# Interface variants of a minibinder against a riboflavin biosynthesis protein

The starting design was a 65-residue, three-helix minibinder set against a riboflavin biosynthesis protein from Alphaproteobacteria. All structures and binding outcomes described here were computed rather than measured.

Target sequence: MKIFNSLHQINKNFKKNSITVGNFDGIHKGHQKIIKKCIKVSKKNKLNSAIVTFKPHPRYFFNKNCKSFKLTSIKTKITVMERLGADYLIFLNFNKFLSQLSPEEFIEKILVNKLNVKHLVIGYNFHFGYKRKGNIKLLKKLSQKYDYNLNIVEPVKSKNGIICNSSTIRKNLESGQYDKVKEMLGRAWQIVGKVIRGSGRGKIIGYPTANIKLKDYIIPCKGVYLTESYINGSKKNKKYYGIANIGNRPTFGGNKILLENHFFNIKKFFYGKEICINLIQFLRKEKKFVNTNKLKKQIEIDIKTAKKILKKNK

Starting design: MDEDVEKLVKEIDTSDLTPEQLKRLRKQLSQLIFFLIMLGGDADLRDEDDRRFLIDSALIKVKKN

Backbone model:
Amino acid sequence: MKIFNSLHQINKNFKKNSITVGNFDGIHKGHQKIIKKCIKVSKKNKLNSAIVTFKPHPRYFFNKNCKSFKLTSIKTKITVMERLGADYLIFLNFNKFLSQLSPEEFIEKILVNKLNVKHLVIGYNFHFGYKRKGNIKLLKKLSQKYDYNLNIVEPVKSKNGIICNSSTIRKNLESGQYDKVKEMLGRAWQIVGKVIRGSGRGKIIGYPTANIKLKDYIIPCKGVYLTESYINGSKKNKKYYGIANIGNRPTFGGNKILLENHFFNIKKFFYGKEICINLIQFLRKEKKFVNTNKLKKQIEIDIKTAKKILKKNK
Amino acid sequence: MDEDVEKLVKEIDTSDLTPEQLKRLRKQLSQLIFFLIMLGGDADLRDEDDRRFLIDSALIKVKKN
């Protein structure tokens, strides 16, 4: 898969493509259906598949006061899109110019003139209004004007008939409905971040941690999770199991949300390295403890529970 | 698109907006719907919190100038 980080990396001889465009934050089963359709159309018509997305996320451009909403890092997008079999992954810089384009201008200037679209595959959530026909009529008119084919993909629903979308996944993460999150993603939710040195509290009680800030991510239900981790850029894809606490940590000037991961059976802490952490299972909600001994005993229980789960999953 | 924009506008007190500010409000809501709802389904117009995010974001842009 080739990755483009801006439009200026794409030359005038760019071949005809099957294109899909979206935020793809989460790359949930609904997104995967759209992306798989784009790839299928590309193979049927002997074209390349081009997945177009944005950085930064458009939410942060339109409202700089918005708090963390991110479901997926750029690293996770690259990994998942490559696994799905995309030929190109194109990151558009979401700036003032791009934000001011009308839908027709975006199609003409970006998809037609720069990316040479032949097939456009888009998701269309028919819950967006009562007259979905008007939006489809415009898109069909533009496809005729610019001589490309249009494919509109219907949403994916969960087992309970709930539409699989990023908004629902964020709410389920926040409320601790983590099994529903895994169902909608078709995978464990992944956090990518740089390991920072903590206060050393975990080391003092015998459970040292690698710490990661969640500033840009949606904040999941505070508590303890079984984790599966690996170091980004390692020559070996060695996996490290552990438990993580997600919670508030007081600091001078306020509180911050940290992921504090304790690794089983290793002594390295990976300070300064980028780590990928999969949340395998939600174990329990956050608890307050009257003393260090009760905290330590609960951590022992959490580790035993996590190891039982790992033995069953083998 | 225009119908979804007008539904959001109905949830806004526009009595203190000039005609030019109201035009810009509609344009900002249209762009938010395009990039956050139509592309990839990041937000959902049936969700009250998402509608509030779109409305607040558009008003910030309109009143900033």
């Amino acid at each position: 898969m080739k990755i483009f980080n801006s439009l200026h990396q794409i030359n005038k001889n760019f071949k005809k493509n099957s294109i899909t465009v979206g935020n793809f934050d989460g790359i949930h089963k609904g997104h995967q259906k759209i992306i798989k359709k784009c790839i299928k159309v590309s193979k049927k018509n002997k074209l390349n598949s081009a997945i177009v997305t944005f950085k930064p996320h458009p939410r942060y451009f339109f409202n700089k006061n918005c708090k963390s909403f991110k479901l997926t890092s750029i690293k996770t997008k690259i990994t998942v899109m490559e696994r799905l079999g995309a030929d190109y992954l194109i990151f558009l810089n979401f700036n003032k110019f791009l934000s001011q384009l009308s839908p027709e201008e975006f199609i003409e200037k970006i998809l037609v003139n720069k990316l040479n679209v032949k097939h456009l595959v888009i998701g269309y959530n028919f819950h967006f209004g009562y007259k979905r026909k008007g939006n489809i009529k415009l898109l069909k008119k533009l496809s005729q004007k610019y001589d490309y084919n249009l494919n509109i993909v219907e949403p994916v629903k969960s087992k309970n008939g709930i539409i699989c979308n990023s908004s629902t996944i964020r709410k389920n993460l926040e409320s601790g409905q983590y099994d529903k999150v895994k169902e909608m993603l078709g995978r464990a939710w992944q956090i990518v971040g740089k390991v920072i040195r903590g206060s050393g509290r975990g080391k003092i009680i015998g459970y040292p941690t690698a710490n990661i800030k969640l500033k840009d991510y949606i904040i999941p239900c505070k508590g303890v999770y079984l984790t599966e981790s690996y170091i980004n850029g390692s020559k070996k894809n060695k996996k490290y199991y552990g438990i993580a606490n997600i919670g508030n940590r007081p600091t001078f000037g306020g509180n911050k949300i940290l992921l504090e991961n304790h690794f089983f059976n290793i002594k390295k802490f990976f300070y300064g390295k980028e780590i990928c952490i999969n949340l395998i299972q939600f174990l329990r909600k956050e608890k307050k403890f009257v003393n260090t001994n009760k905290l330590k005993k609960q951590i022992e229980i959490d580790i035993k529970t996590a190891k039982k789960i790992l033995k069953k999953n083998k | 698109m225009d119908e979804d924009v007008e539904k959001l506008v109905k949830e806004i007190d526009t009595s203190d907006l000039t005609p030019e500010q109201l035009k810009r409000l509609r344009k900002q809501l249209s762009q938010l719907i395009f990039f956050l709802i139509m592309l990839g389904g990041d937000a959902d117009l049936r969700d009250e919190d998402d509608r509030r995010f779109l409305i607040d974001s558009a008003l910030i842009k309109v009143k900033k100038n």

Binder helix 2 placed Phe35 among target Phe54, Phe62, Phe94 and Phe106. In the loop that followed, Leu39 met target Val21 and Phe54, while Asp42 formed salt bridges with target Arg59 and Arg170. Helix 3 also engaged target Arg59, and helix 1 rested against target Tyr130 and Lys131.

## Helix 2 and the adjoining loop

L36Y+L45R was flagged as probably far looser than the starting design. Binder Leu36 had rested on target Pro58 and Arg59, and Leu45 on target Phe128. The variant could not be placed reliably. Crowding by tyrosine or a charge at a nonpolar contact may have contributed, but the mutations were not separated.

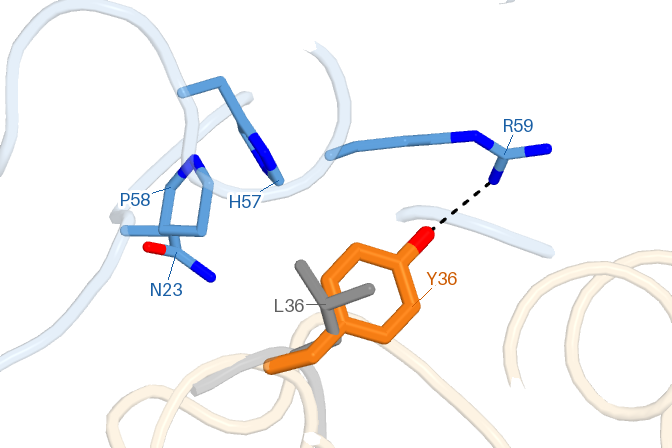
L36Y beside target Asn23, His57, Pro58 and Arg59, with the old side chain gray, the new one orange and target residues blue. The close-ups each come from a single predicted structure, whose polar contacts are dashed; only those that persist from model to model count as bonds in the text.

Binding was evaluated for L32V+I60A, which was predicted to neither help nor hurt appreciably. The smaller valine preserved the contact with target Phe62, and binder Ile60 had only grazed target Asn63 and Asn65, so trimming both apparently sacrificed little. The starting design was retained.

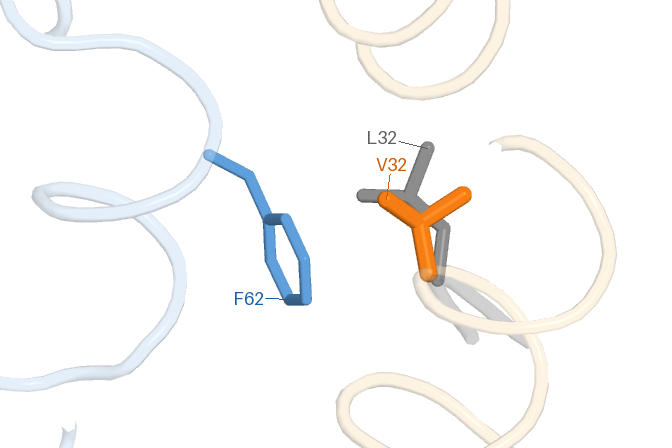
L32V next to target Phe62.

The binder was altered by F34Q+D42T, and its predicted grip loosened greatly. Binder Phe34 had covered target Pro103 and Phe106, while Asp42 had supplemented its salt bridges with a hydrogen bond to target His57. No dependable pose emerged. Losing either the aromatic ring or the negative charge could have been responsible.

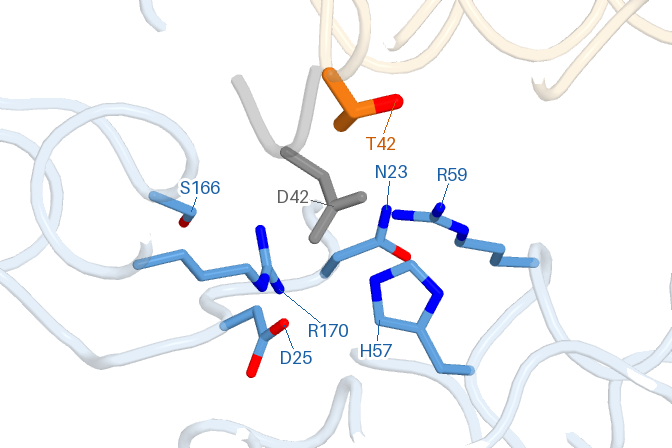
D42T among target Asn23, Asp25, His57, Arg59 and Arg170.

L36D+G40N registered as probably indistinguishable from the starting design and was not kept. Binder Asp36 formed a hydrogen bond with target Asn23 and a salt bridge with Arg59, which lost its bridge to binder Asp42. Binder Asn40 hydrogen-bonded to target Thr20 and the backbones of Val21 and Gly123, replacing the glycine's backbone bond to target His31. Gains and losses may have balanced.

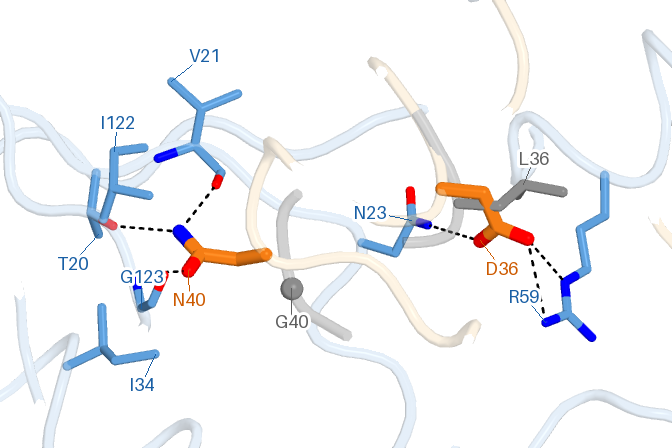
G40N and L36D with target Thr20, Val21, Asn23, Arg59 and Gly123.

Evaluation of Q31L+L39N predicted that it hurt binding severely. Binder Leu31 still touched target Phe62 but lacked glutamine's hydrogen bonds to the target backbone at Ser99 and Leu101. Binder Asn39 left target Phe54 and bonded to the backbones of Val21 and Gly123. An amide may have been a poor substitute for leucine's nonpolar surface, although either mutation could have caused the decline.

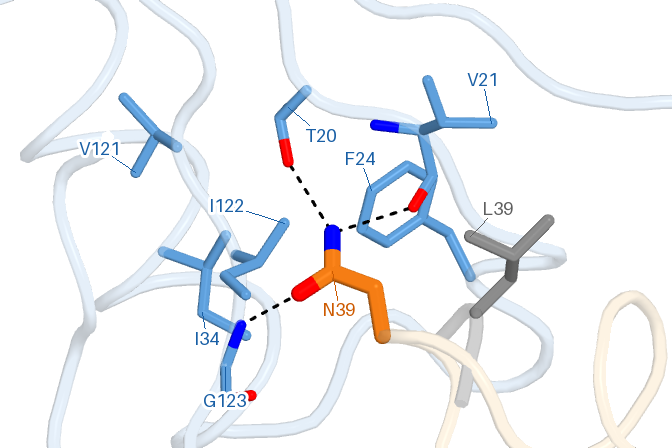
L39N near target Val21, Ile122 and Gly123.

Altering the binder by L39K alone loosened its modelled grip sharply. Leucine had fitted against target Val21 and Phe54, whereas the lysine variant had no reliable placement. Burying a charge among hydrophobic groups is costly, and together with the asparagine variant this suggested that the site preferred a nonpolar side chain.

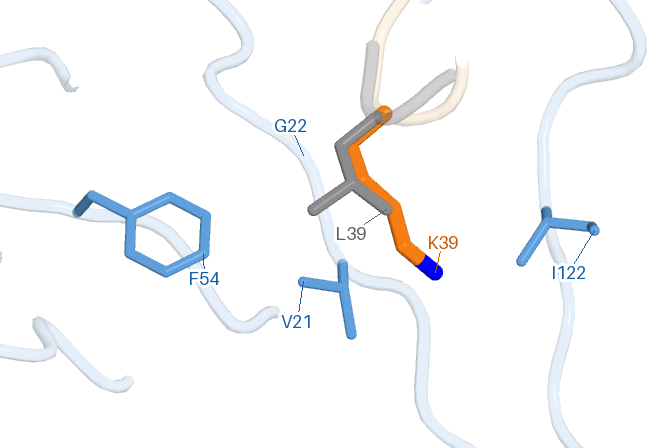
L39K with target Val21, Gly22, Phe54 and Ile122.

## Around target Arg59 and Phe62

D50L was flagged as probably looser than the starting design, still the best design so far. Binder Asp50 had formed a salt bridge with target Arg59 and a hydrogen bond with Ser167. Leucine could supply neither and found no lasting contact of its own, which likely explained the loss.

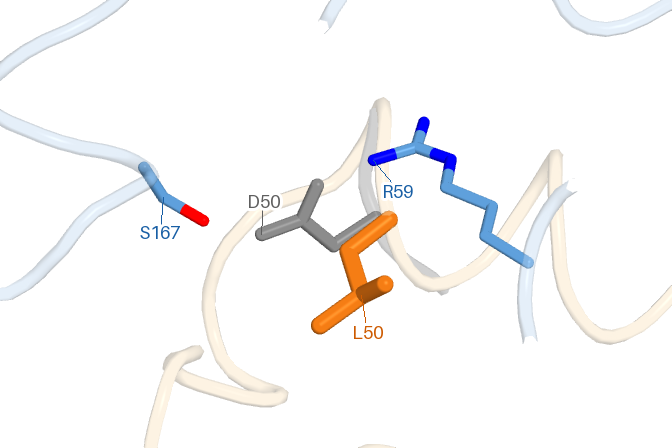
D50L beside target Arg59 and Ser167.

Binding was evaluated for F35V+R46H, which was predicted to hurt it. Binder Val35 reached target Pro58 and Phe94 but no longer Phe54, Phe62 or Phe106. At binder position 46, a glancing contact with target His127 gave way to packing against Tyr130. An underfilled aromatic pocket was a plausible cause, though F35V was not tested alone.

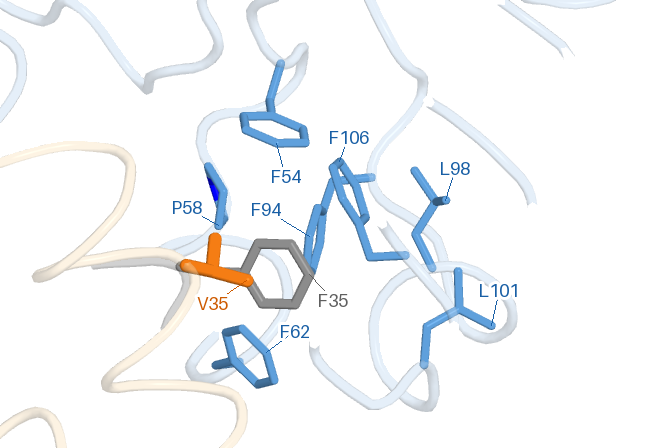
F35V among target Phe54, Pro58, Phe62, Phe94 and Phe106.

The binder was altered by Q31R+F53Y, and its predicted grip tightened. Binder Tyr53 kept the ring's contacts with target Arg59, Asn63 and Cys66 and added a hydrogen bond to the Arg59 backbone. Binder Arg31 lay against target Gln100, giving up glutamine's hydrogen bonds. The tyrosine hydroxyl offered a possible explanation, but neither mutation was isolated. Both were carried forward in the best design so far.

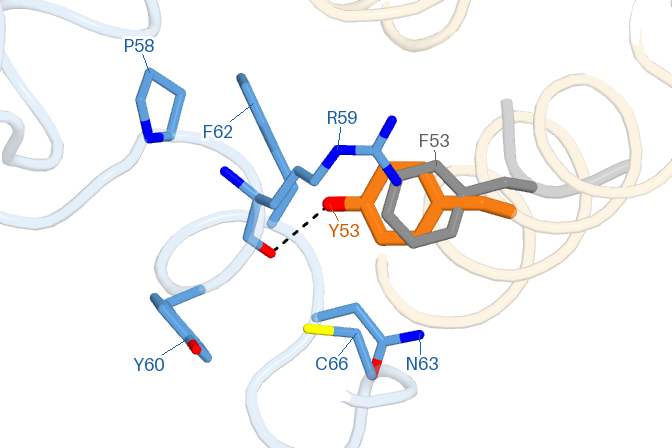
F53Y with target Arg59, Phe62, Asn63 and Cys66.

G41L+S57V registered as probably much looser than the best design so far. Binder Gly41 had only brushed target Asn125 and Ser166, and Ser57 had leaned on target Phe62. With no trustworthy pose, the cause remained uncertain. The loop may have needed glycine's small size or flexibility, and valine is also a relatively poor helix former.

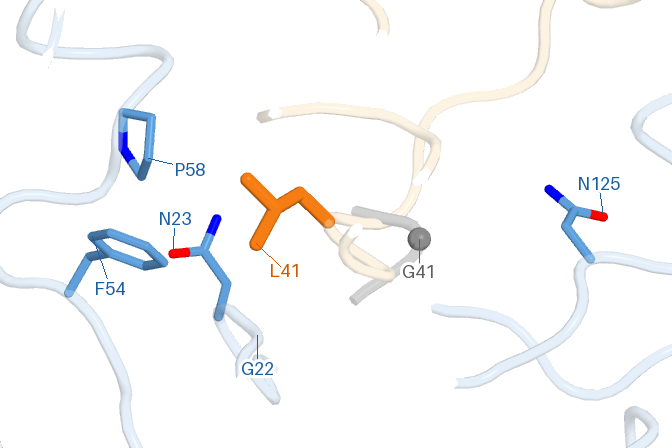
G41L near target Gly22, Asn23, Phe54, Pro58 and Asn125.

## The flanks of the interface

Evaluation of D4E+K61E predicted that it helped binding. The longer side chain at binder position 4 met target Tyr130 instead of Phe128, while position 61 had no persistent target contact before or after. These contacts did not clearly explain the gain; helix stability or overall charge may have mattered. Both mutations joined the best design so far.

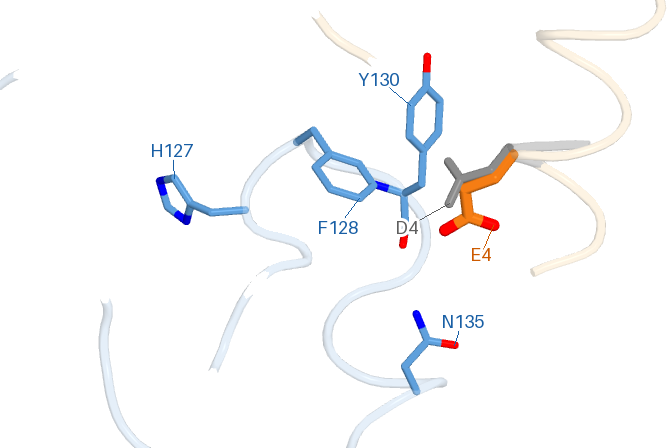
D4E beside target His127, Phe128, Tyr130 and Asn135.

Altering that design by L32Y loosened its computed grip greatly. Tyrosine still touched target Phe62, but binder Asp42, Asp44 and Asp49 lost polar links to target Arg59, Asn165 and Lys171, respectively. Because valine had been tolerated here, the larger ring may have disturbed the seating of the binder beyond its immediate neighbours.

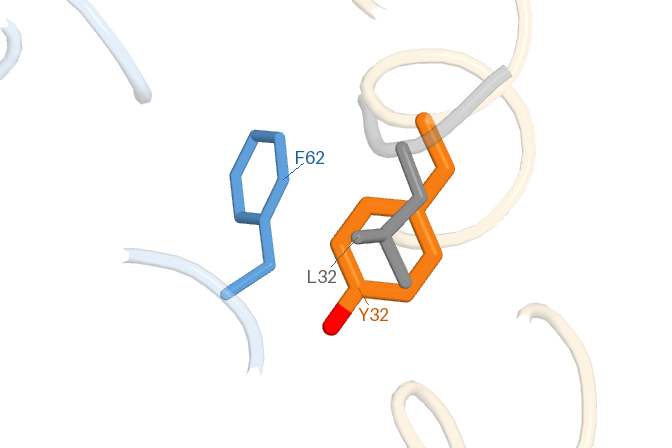
L32Y next to target Phe62.

## The aromatic pocket and the binder loop

F35L+G41N was flagged as probably far looser than the best design so far. Binder Leu35 retained target Phe94 and Phe106 but lost the rest of the pocket. Binder Asn41 hydrogen-bonded to target Asn125 and His31, while Gly40 lost its bond to target His31 and Leu39 left target Phe54. Reduced pocket filling and a rearranged loop were both plausible causes.

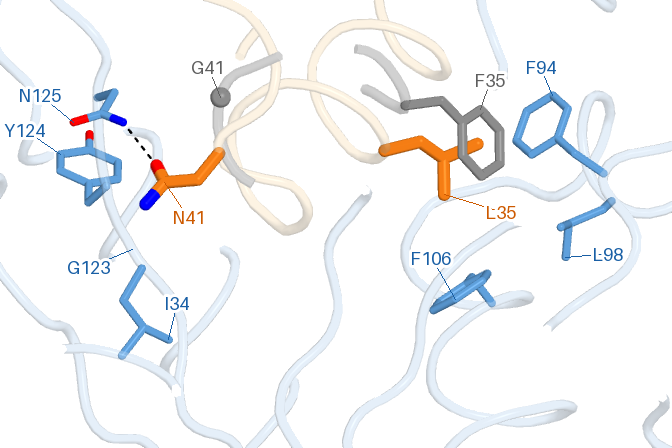
F35L and G41N with target Phe94, Leu98, Phe106 and Asn125.

Binding was evaluated for F35W, which was predicted to help it. Tryptophan preserved phenylalanine's contacts with target Phe54, Phe62, Phe94, Leu98, Ser99 and Phe106, and added a hydrogen bond to the Ser99 backbone. This single mutation suggested that the pocket suited a large aromatic ring bearing a donor, consistent with the poorer valine and leucine variants. It was added to the best design so far.

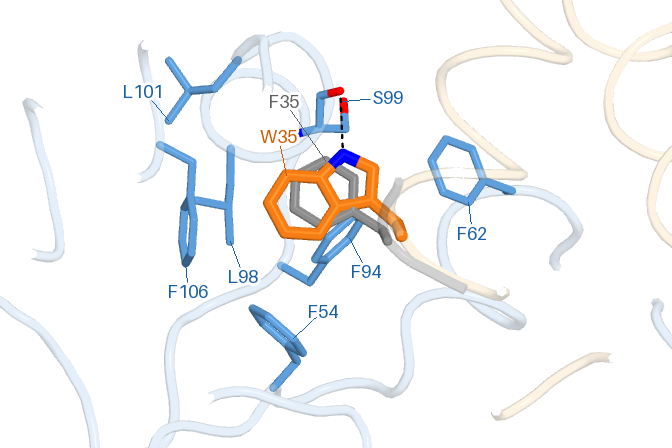
F35W among target Phe54, Phe62, Phe94, Leu98, Ser99 and Phe106.

The binder was altered by F34M+A43L, and its expected grip became far looser. Binder Met34 kept the contact with target Pro103 and added Ser102. Binder Leu43 pressed against target Arg59, which alanine had scarcely reached, and the salt bridge from binder Asp50 to that arginine disappeared. Crowding of the arginine may have mattered, as may the loss of the Phe34 ring.

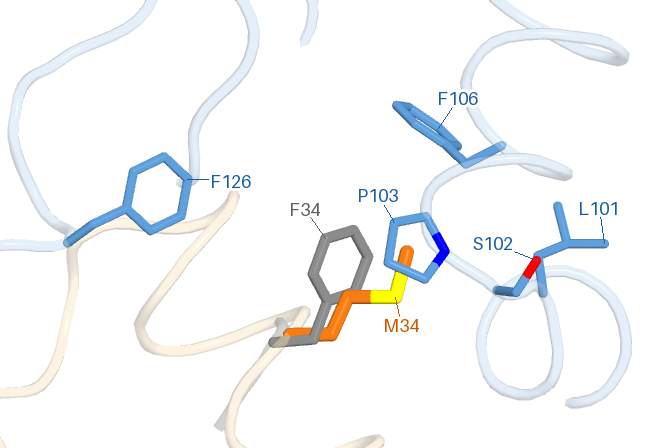
F34M beside target Ser102, Pro103 and Phe106.

D44W registered as probably much looser than the best design so far. Binder Asp44 had hydrogen-bonded to target Asn165, whereas tryptophan lay against target His57, Pro58, Arg59 and Phe62 in a shifted pose. Binder Trp35 lost its hydrogen bonds to target Asn23 and Ser99 and its contact with Phe62. The new contacts apparently did not compensate for that disruption.

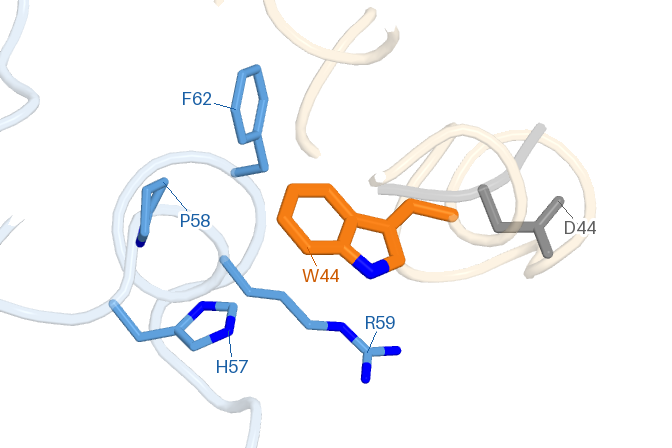
D44W with target His57, Pro58, Arg59 and Phe62, the old binder superimposed on the new pose.

## The interface as a whole

The best design overall carried D4E+Q31R+F35W+F53Y+K61E. It was predicted to bind far better than the starting design, with a confidently modelled interface.

Final design: MDEEVEKLVKEIDTSDLTPEQLKRLRKQLSRLIFWLIMLGGDADLRDEDDRRYLIDSALIEVKKN

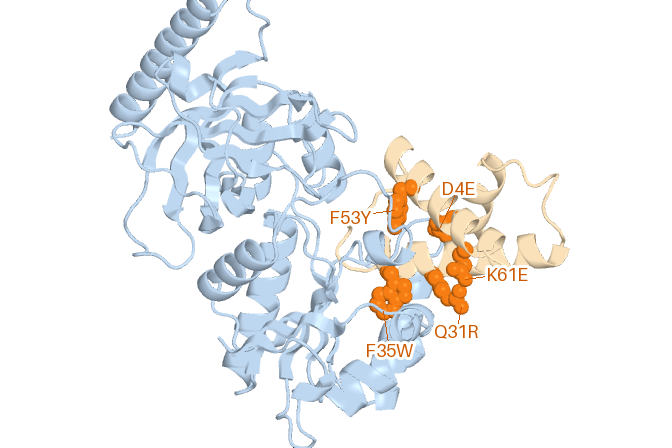
The final complex, with the target pale blue, the binder pale orange and side chains that differ from the start as orange spheres.

The predictions favored a hydrophobic anchor beside an acidic loop. The anchor worked best with tryptophan at binder position 35, filling the target's phenylalanine pocket, and nonpolar Leu39 against target Val21 and Phe54. Binder position 32 suited leucine or valine. On the polar side, the models favored keeping binder Asp50 against target Arg59 and Ser167, and Asp44 against target Asn165.

Support for other binder positions came only from paired mutations. These pointed toward retaining aromatic Phe34, small Gly41 and Ala43, and acidic Asp42, and toward adopting Arg31 with Tyr53 and Glu4 with Glu61. Smaller aliphatic residues at position 35 appeared only in poorer variants. The clearest changes to avoid, each predicted to weaken binding on its own, were lysine at binder position 39, leucine in place of the acid at 50, and a bulky aromatic ring at 32 or 44.